# Refining an antibody Fv against a Segatella copri DUF4248 protein

The target is a DUF4248 domain-containing protein from Segatella copri. The antibody's modelled site spans helices and loops, with basic side chains next to aromatic and aliphatic ones.

Target sequence: MEKANISSKKEIARLYFPGLDDHQACNGLRRWIKQCVELESKLIQTGYVPKQRSFTPRQLELIFEYLGDPLKV

Starting Fv: VH: EVQLLQSGAELVRPGALVKLSCKASGFTITDLDIHWVKQRPEQGLEWFGWIMPEYGDTIYDPKFQGKASITADTSSNTAYLQLSSLTSEDTAVYYCAGYPFGEDPSVYWGQGTSVTVSS VL: DVLMTQTPLSLPVSLGDQASISCRSSQSLVFAKGTNKLEWYLQKPGQSPKLLIYKVSNRASGVPDRFSGSGSGTDFTLKISRVEAEDLGVYYCFQELYYPATFGGGTKLEIK

This is the structural model for those sequences.
């Protein structure tokens, strides 16, 4: 499955934090974004808000570019 | 000038509940992650949770879920740790540690609060 | 959980000696654009922990240049080139990328 489709924030967060429940995984992802200043800045330019429930394809591209592709081992 | 000031020592009975505070000065608490760390007598450091006060986001070590409740009050610039159903295993010093966001590596530790659970 | 294994557990030295402390993580600590997020703390007797090193090799403000950190991925080292009396205490490595955040078991630096 290509990562081009919009995915829910919960699904993406669980890829980065497979050992956490949905809520905490989302909290962890928000923190990682906040800690990566360049990523957060670019996400904000796309209309990103911290509590949003899903990511656009462009936002996912940025997240994977900066935090790494969680589907690659 | 920048510091986290923790509340005073607690001597409590098993089964009790205690609420510890961690007040920031020199910083607005919403500029920090606040981590909570436990240190049992003569033992190492054990992280058990954090809060991002800006959003109210928390993460707990699963071993401490139900035991610990971490909150923050931005109007008083204070983070709180509530410990419930206390046992002798909870006897420890509890630290809060503040991590500013961004590239500045400064980390600010409170002085610790001693909690003694005495039967 | 990410296991942080420190060696040695106790490190007796004479003043002026070099000291070396190892930390190994069970999982890679690489974050955004290849930066490794590994910290070293010193807890002196009766005090709160204090940050010595962040991002593997960067000294925190006020930390003398006799402290240096190195490593990448899962294998990290803290070195003290000339141990002074004020350096004694317990040293911890720490990661907070993955949850729960975890400390190493600690290394007690003791003056002989």

Numbering is sequential along each chain and follows no antibody scheme. At the start, the heavy chain faces target N27, R30, R31, K34 and K51, while the light chain covers target F17, L20, W32 and L67 and also reaches R31. Every structure and outcome here is computed, and nothing has been measured in a laboratory. Each variant is built on and compared with the incumbent, the best design so far.

## 1. Light-chain A32->E and K37->E

Both positions lie in CDR-L1, where A32 grazes target C36 and Y66, and K37 hydrogen-bonds to target Q35.

The calculation strongly disfavors the pair, and the starting design stays. No reliable pose emerges. Losing the hydrogen bond or adding negative charge near a hydrophobic surface could be responsible.

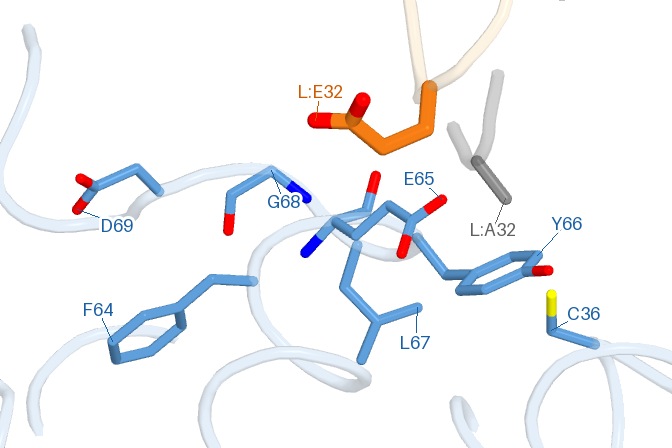
Light-chain A32->E overlaid on the earlier pose, with the old side chain gray, the new one orange, and target residues including C36 and Y66 blue. Only one of the repeated predictions is pictured each time, with dashes for its possible hydrogen bonds; only those that persist from model to model count as bonds in the text.

## 2. Heavy-chain Y55->E, light-chain K37->G and Y99->P

Heavy-chain Y55 in CDR-H2 rests on target P50. Light-chain K37 bonds to target Q35, and light-chain Y99 in CDR-L3 lies against target F17 and L20 while hydrogen-bonding to R31.

This variant comes out far behind in the prediction and cannot be placed with confidence. Two aromatic rings disappear at once, and glycine and proline may also reshape their loops.

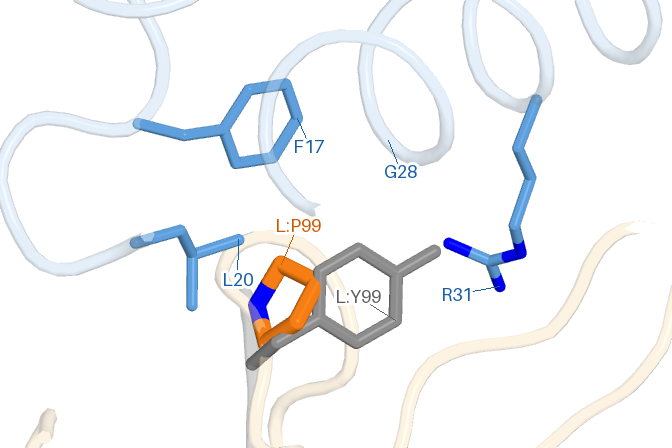
Light-chain Y99->P with target F17, L20, G28 and R31.

## 3. Light-chain F31->D

F31 in CDR-L1 nestles against target W32, C36 and L67.

Aspartate is predicted to be very harmful, leaving no dependable pose. A carboxylate is costly to remove from water, so it probably cannot replace a ring among these nonpolar neighbors.

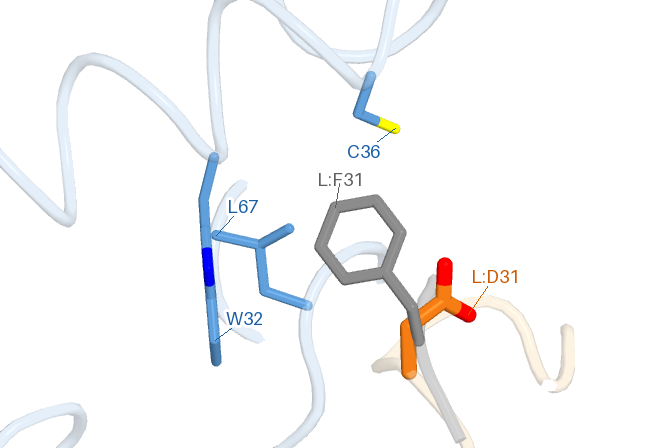
Light-chain F31->D overlaid on the earlier pose, with target W32, C36 and L67.

## 4. Heavy-chain D33->S and light-chain A32->L

Heavy-chain D33 in CDR-H1 forms a salt bridge with target R31, while light-chain A32 only brushes target C36 and Y66.

The calculation favors this variant, which becomes the incumbent. The serine hydrogen-bonds to target R31, and the leucine reaches target Y16, G68 and P70. Elsewhere, CDR-H3 picks up contact with target Q35 as light-chain K37 loses its bond there. Leucine plausibly fills space that alanine leaves empty, though neither substitution can be credited alone.

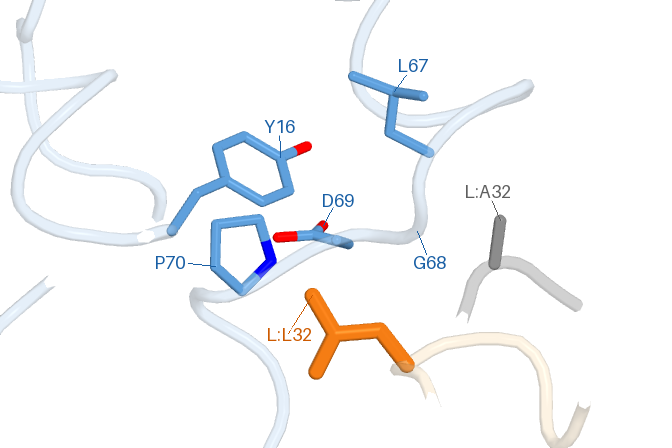
Light-chain A32->L in the new pose, with target Y16, G68 and P70.

## 5. Heavy-chain W50->Y and light-chain K33->R

Heavy-chain W50 in CDR-H2 lies against target N27 and R31. Light-chain K33 in CDR-L1 hydrogen-bonds to the backbone of target E65 and touches L67 and G68.

The pair falls far behind in the prediction and is dropped. Tyrosine keeps target R31 but loses N27, and arginine keeps the backbone bond but leaves target L67 and G68. Even conservative substitutions may spoil a close fit.

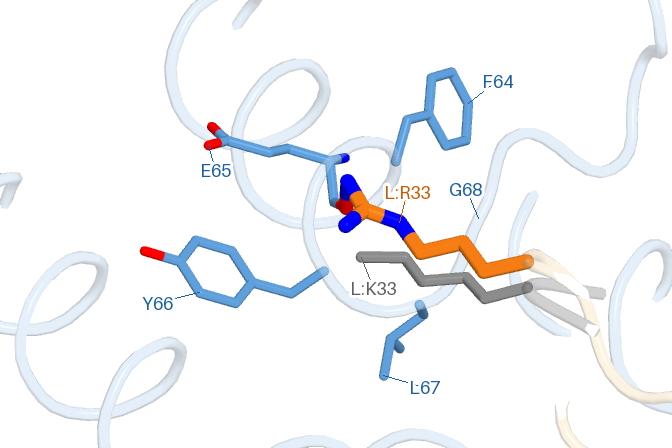
Light-chain K33->R with target F64 through G68.

## 6. Heavy-chain Y55->F and D57->S, light-chain K33->R

Heavy-chain Y55 touches target P50. Its CDR-H2 neighbor D57 touches target N27 and forms salt bridges with R30 and K51. Light-chain K33 meets target E65, L67 and G68.

This combination is disfavored by the calculation. Phenylalanine retains target P50, and arginine keeps the E65 backbone bond while shifting toward Y66. Serine trades the salt bridges for a hydrogen bond to target R30, a plausible cost, although the arginine may contribute too.

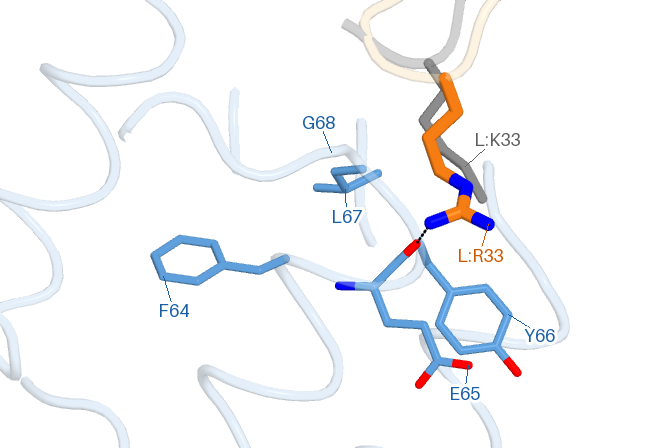
Light-chain K33->R beside target E65, Y66, L67 and G68.

## 7. Light-chain G34->I

G34 in CDR-L1 has no side chain and no lasting contact with the target.

Isoleucine comes out far ahead in the prediction and joins the incumbent. It settles against target W32, and light-chain K33 gains a backbone-to-backbone hydrogen bond with target L67. The branched side chain probably covers exposed hydrophobic surface and may steady the loop as well.

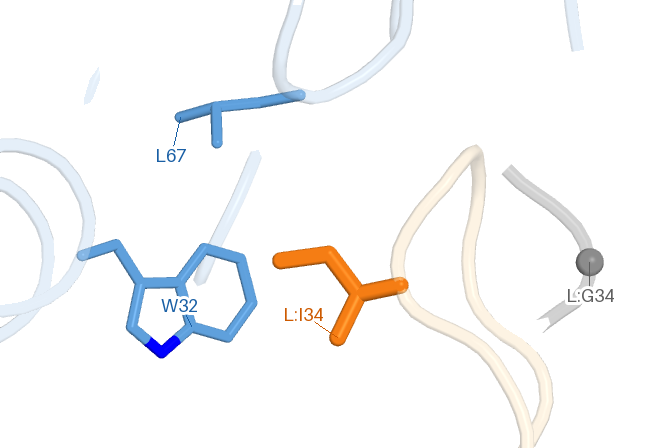
Light-chain G34->I in the new pose, with target W32 and L67.

## 8. Heavy-chain P100->L and E103->V, light-chain A101->Q

In CDR-H3, P100 skims target Q35 and E103 makes no consistent contact. Neither does light-chain A101 in CDR-L3.

Together the substitutions are predicted to be helpful, and all are carried forward. The new residues touch little: valine grazes target V37, glutamine grazes target R31, and leucine has no steady partner. However, heavy-chain Y99 now contacts and hydrogen-bonds to target Q35, while light-chain Y99 loses its bond to target R31. The benefit may be indirect, through loop positioning.

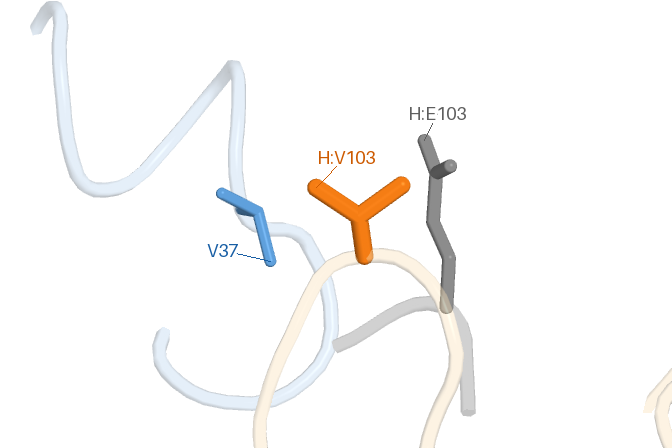
Heavy-chain E103->V with target V37.

## 9. Heavy-chain D57->W and F101->Y, light-chain Y99->V

Heavy-chain D57 pairs with target R30 and K51, and heavy-chain F101 in CDR-H3 lies across target R31, K34 and Q35. Light-chain Y99 covers target F17 and L20.

The calculation strongly disfavors this variant. The antibody docks differently, with tryptophan against target I12, L15, L60 and F64. These hydrophobic contacts apparently do not make up for losing the original arrangement.

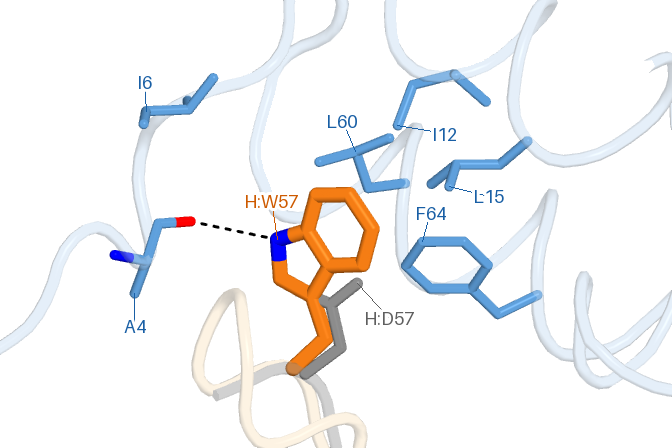
Heavy-chain D57->W in the new pose, with target I12, L15, L60 and F64.

## 10. Heavy-chain D57->Q

D57 sits against target N27 and R30 and forms salt bridges with R30 and K51.

Glutamine alone is predicted to be very harmful, and no trustworthy pose results. It is polar but longer and uncharged, which suggests that this basic patch needs aspartate's charge, its compactness, or both.

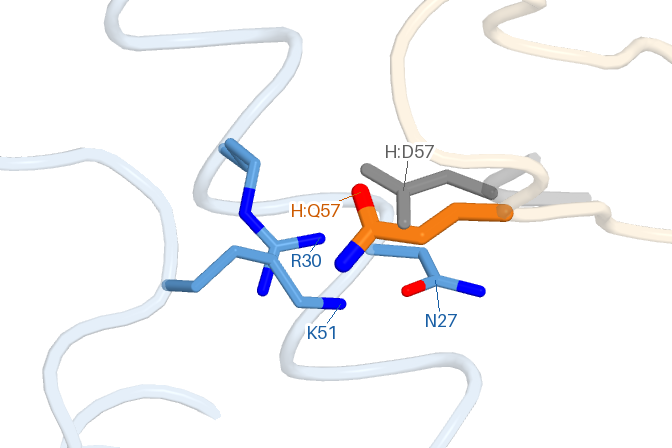
Heavy-chain D57->Q overlaid on the earlier pose, with target N27, R30 and K51.

## 11. Light-chain I34->R

In the incumbent, I34 rests against target W32 and L67.

The prediction puts arginine far behind, with no convincing placement. Simply having a side chain here is not enough, and a long, charged one probably suits this nonpolar spot poorly.

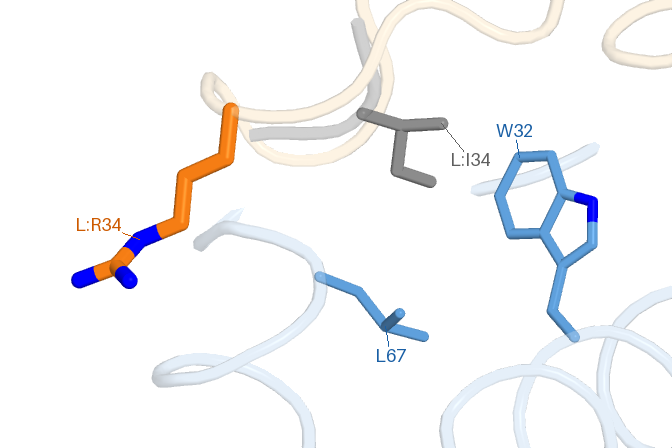
Light-chain I34->R overlaid on the earlier pose, with target W32 and L67.

## 12. Heavy-chain G102->N

G102 in CDR-H3 makes only glancing contact with target V37.

The substitution is predicted to be harmless but brings no gain, so the incumbent stays. Asparagine also just reaches target V37, while heavy-chain V103 meets it more fully. This position seems peripheral enough to accept a small polar group.

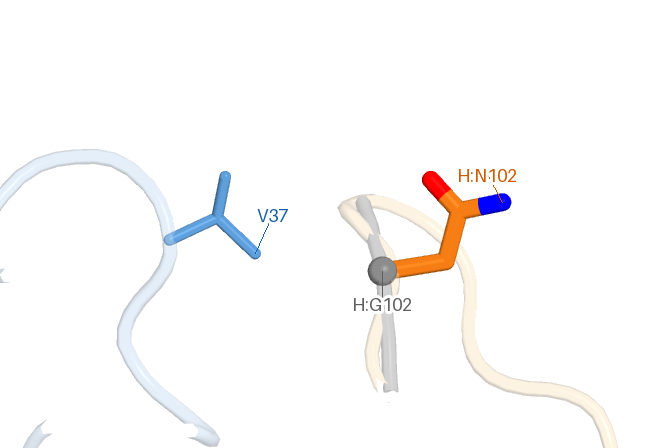
Heavy-chain G102->N with target V37.

## 13. Heavy-chain Y55->L and D57->V, light-chain K37->R

Heavy-chain Y55 lies on target P50 and K51, beside the salt bridges of heavy-chain D57. Light-chain K37 now touches target W32 and again bonds to Q35.

This set is strongly disfavored by the calculation. The pose changes, taking leucine and valine to target F64 and arginine to target L67 and V73. Removing the acidic side chain may release CDR-H2 from the basic patch, but the other substitutions could share the blame.

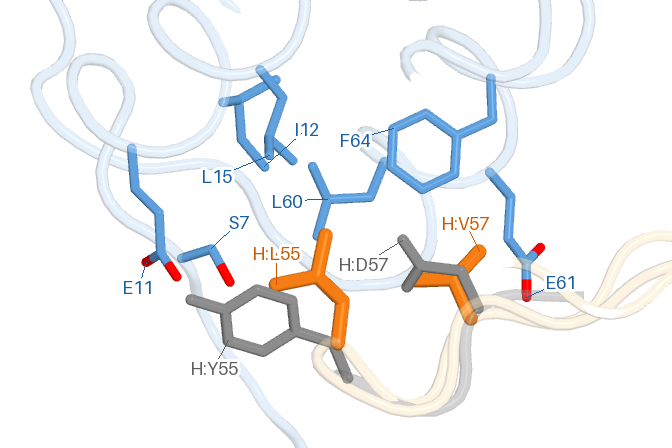
Heavy-chain D57->V and Y55->L in the new pose, with target L60, E61 and F64.

## 14. Heavy-chain D57->Y

The aspartate being replaced bridges target R30 and K51 and touches N27.

Tyrosine comes out far behind in the prediction, without a reliable pose. Aromatic rings can interact well with arginine and lysine, but here a bulky neutral ring appears unable to stand in for the salt bridges.

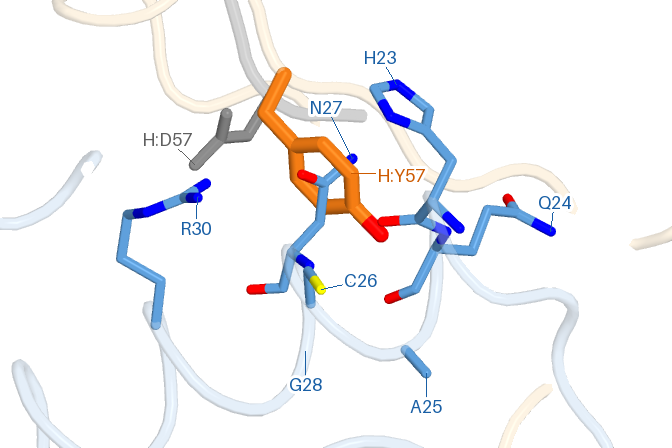
Heavy-chain D57->Y overlaid on the earlier pose, with target Q24, N27 and R30.

## 15. Heavy-chain P105->Y and light-chain K37->A

Heavy-chain P105 in CDR-H3 has no regular target partner. Light-chain K37 leans on target W32 and hydrogen-bonds to Q35.

The pair is predicted to be harmful and is set aside. Neither new residue engages the target, and heavy-chain Y99 and light-chain E96 both lose hydrogen bonds to target Q35. The lysine may organize this polar network, although replacing the proline could also disturb CDR-H3.

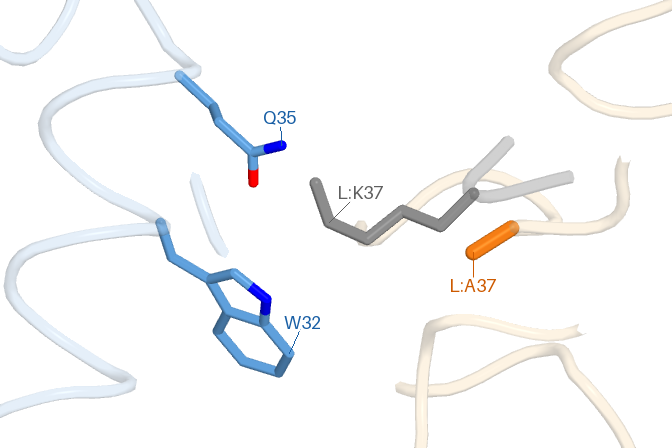
Light-chain K37->A with target W32 and Q35.

## 16. Heavy-chain Y55->F

Y55 contacts target P50 and K51, and this substitution removes only its hydroxyl.

The two designs come out about level in the prediction, and tyrosine is retained. Phenylalanine keeps the same partners, suggesting that the ring does the work. In hindsight, variant 6 more likely suffers from its other substitutions.

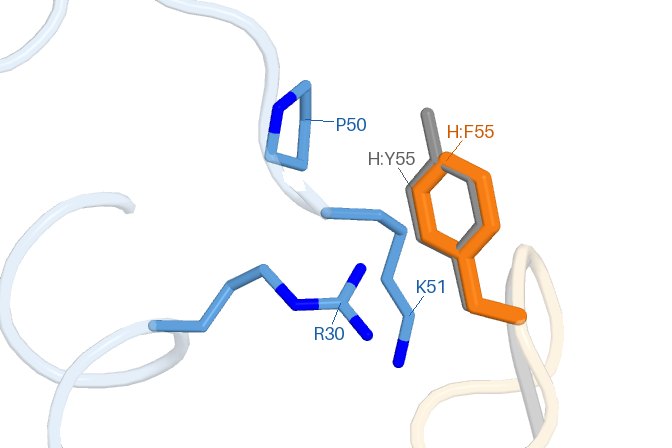
Heavy-chain Y55->F with target R30, P50 and K51.

## 17. Light-chain F31->L, L32->D and I34->L

In CDR-L1, F31 touches target Y16 and W32; L32 meets target Y16 and G68 through P70; and I34 contacts target W32 and L67.

The calculation strongly disfavors the variant and yields no credible pose. Aspartate would bring negative charge near target D69, and the leucines change the shape of the hydrophobic surface. Their separate effects are unknown.

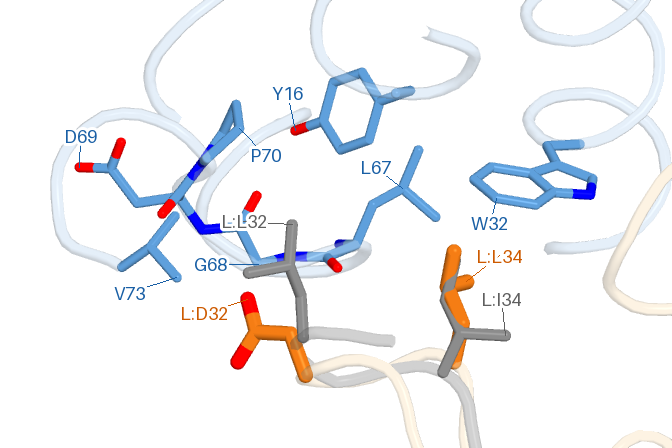
Light-chain L32->D and I34->L overlaid on the earlier pose, with target Y16, W32, L67 and D69.

## The resulting design and what the target wants

The best design is variant 8, far ahead of the start in the prediction. It carries heavy-chain D33->S, P100->L and E103->V, with light-chain A32->L, G34->I and A101->Q.

Final Fv: VH: EVQLLQSGAELVRPGALVKLSCKASGFTITDLSIHWVKQRPEQGLEWFGWIMPEYGDTIYDPKFQGKASITADTSSNTAYLQLSSLTSEDTAVYYCAGYLFGVDPSVYWGQGTSVTVSS VL: DVLMTQTPLSLPVSLGDQASISCRSSQSLVFLKITNKLEWYLQKPGQSPKLLIYKVSNRASGVPDRFSGSGSGTDFTLKISRVEAEDLGVYYCFQELYYPQTFGGGTKLEIK

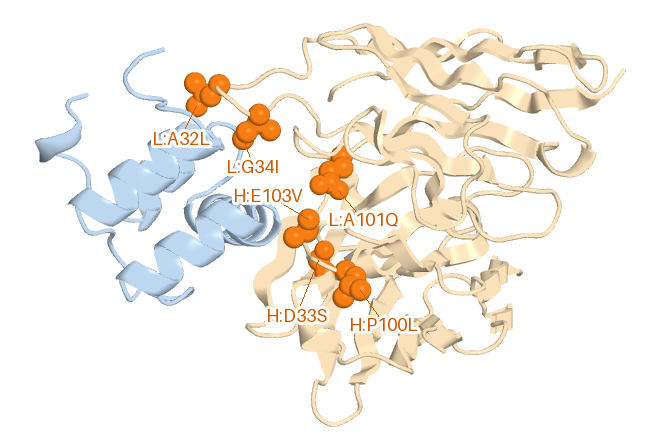
The final complex, with the target pale blue, the antibody pale orange, and side chains that differ from the start as orange spheres.

The predictions favor a hydrophobic CDR-L1 against target Y16, W32, L67 and P70, supplied by light-chain F31, L32 and I34. The isoleucine is the only gain traced to a single substitution. Avoid charge at these positions, since every variant introducing it falls far behind.

At target R30 and K51, the predictions favor a short acidic side chain, heavy-chain D57. Every variant replacing it is disfavored, including the single substitutions to glutamine and tyrosine. Nearby, either tyrosine or phenylalanine serves at heavy-chain position 55.

In the modelled complex, target R31 is held by heavy-chain S33, H35, W50, M52 and F101 and by a salt bridge from light-chain E96. Target Q35 hydrogen-bonds with heavy-chain Y99 and light-chain K37 and E96. The predictions support keeping these aromatic and polar partners, along with light-chain K33 and Y99, although some are untested and the rest change only in combination. The clearest room for variation lies at the CDR-H3 edge near target V37.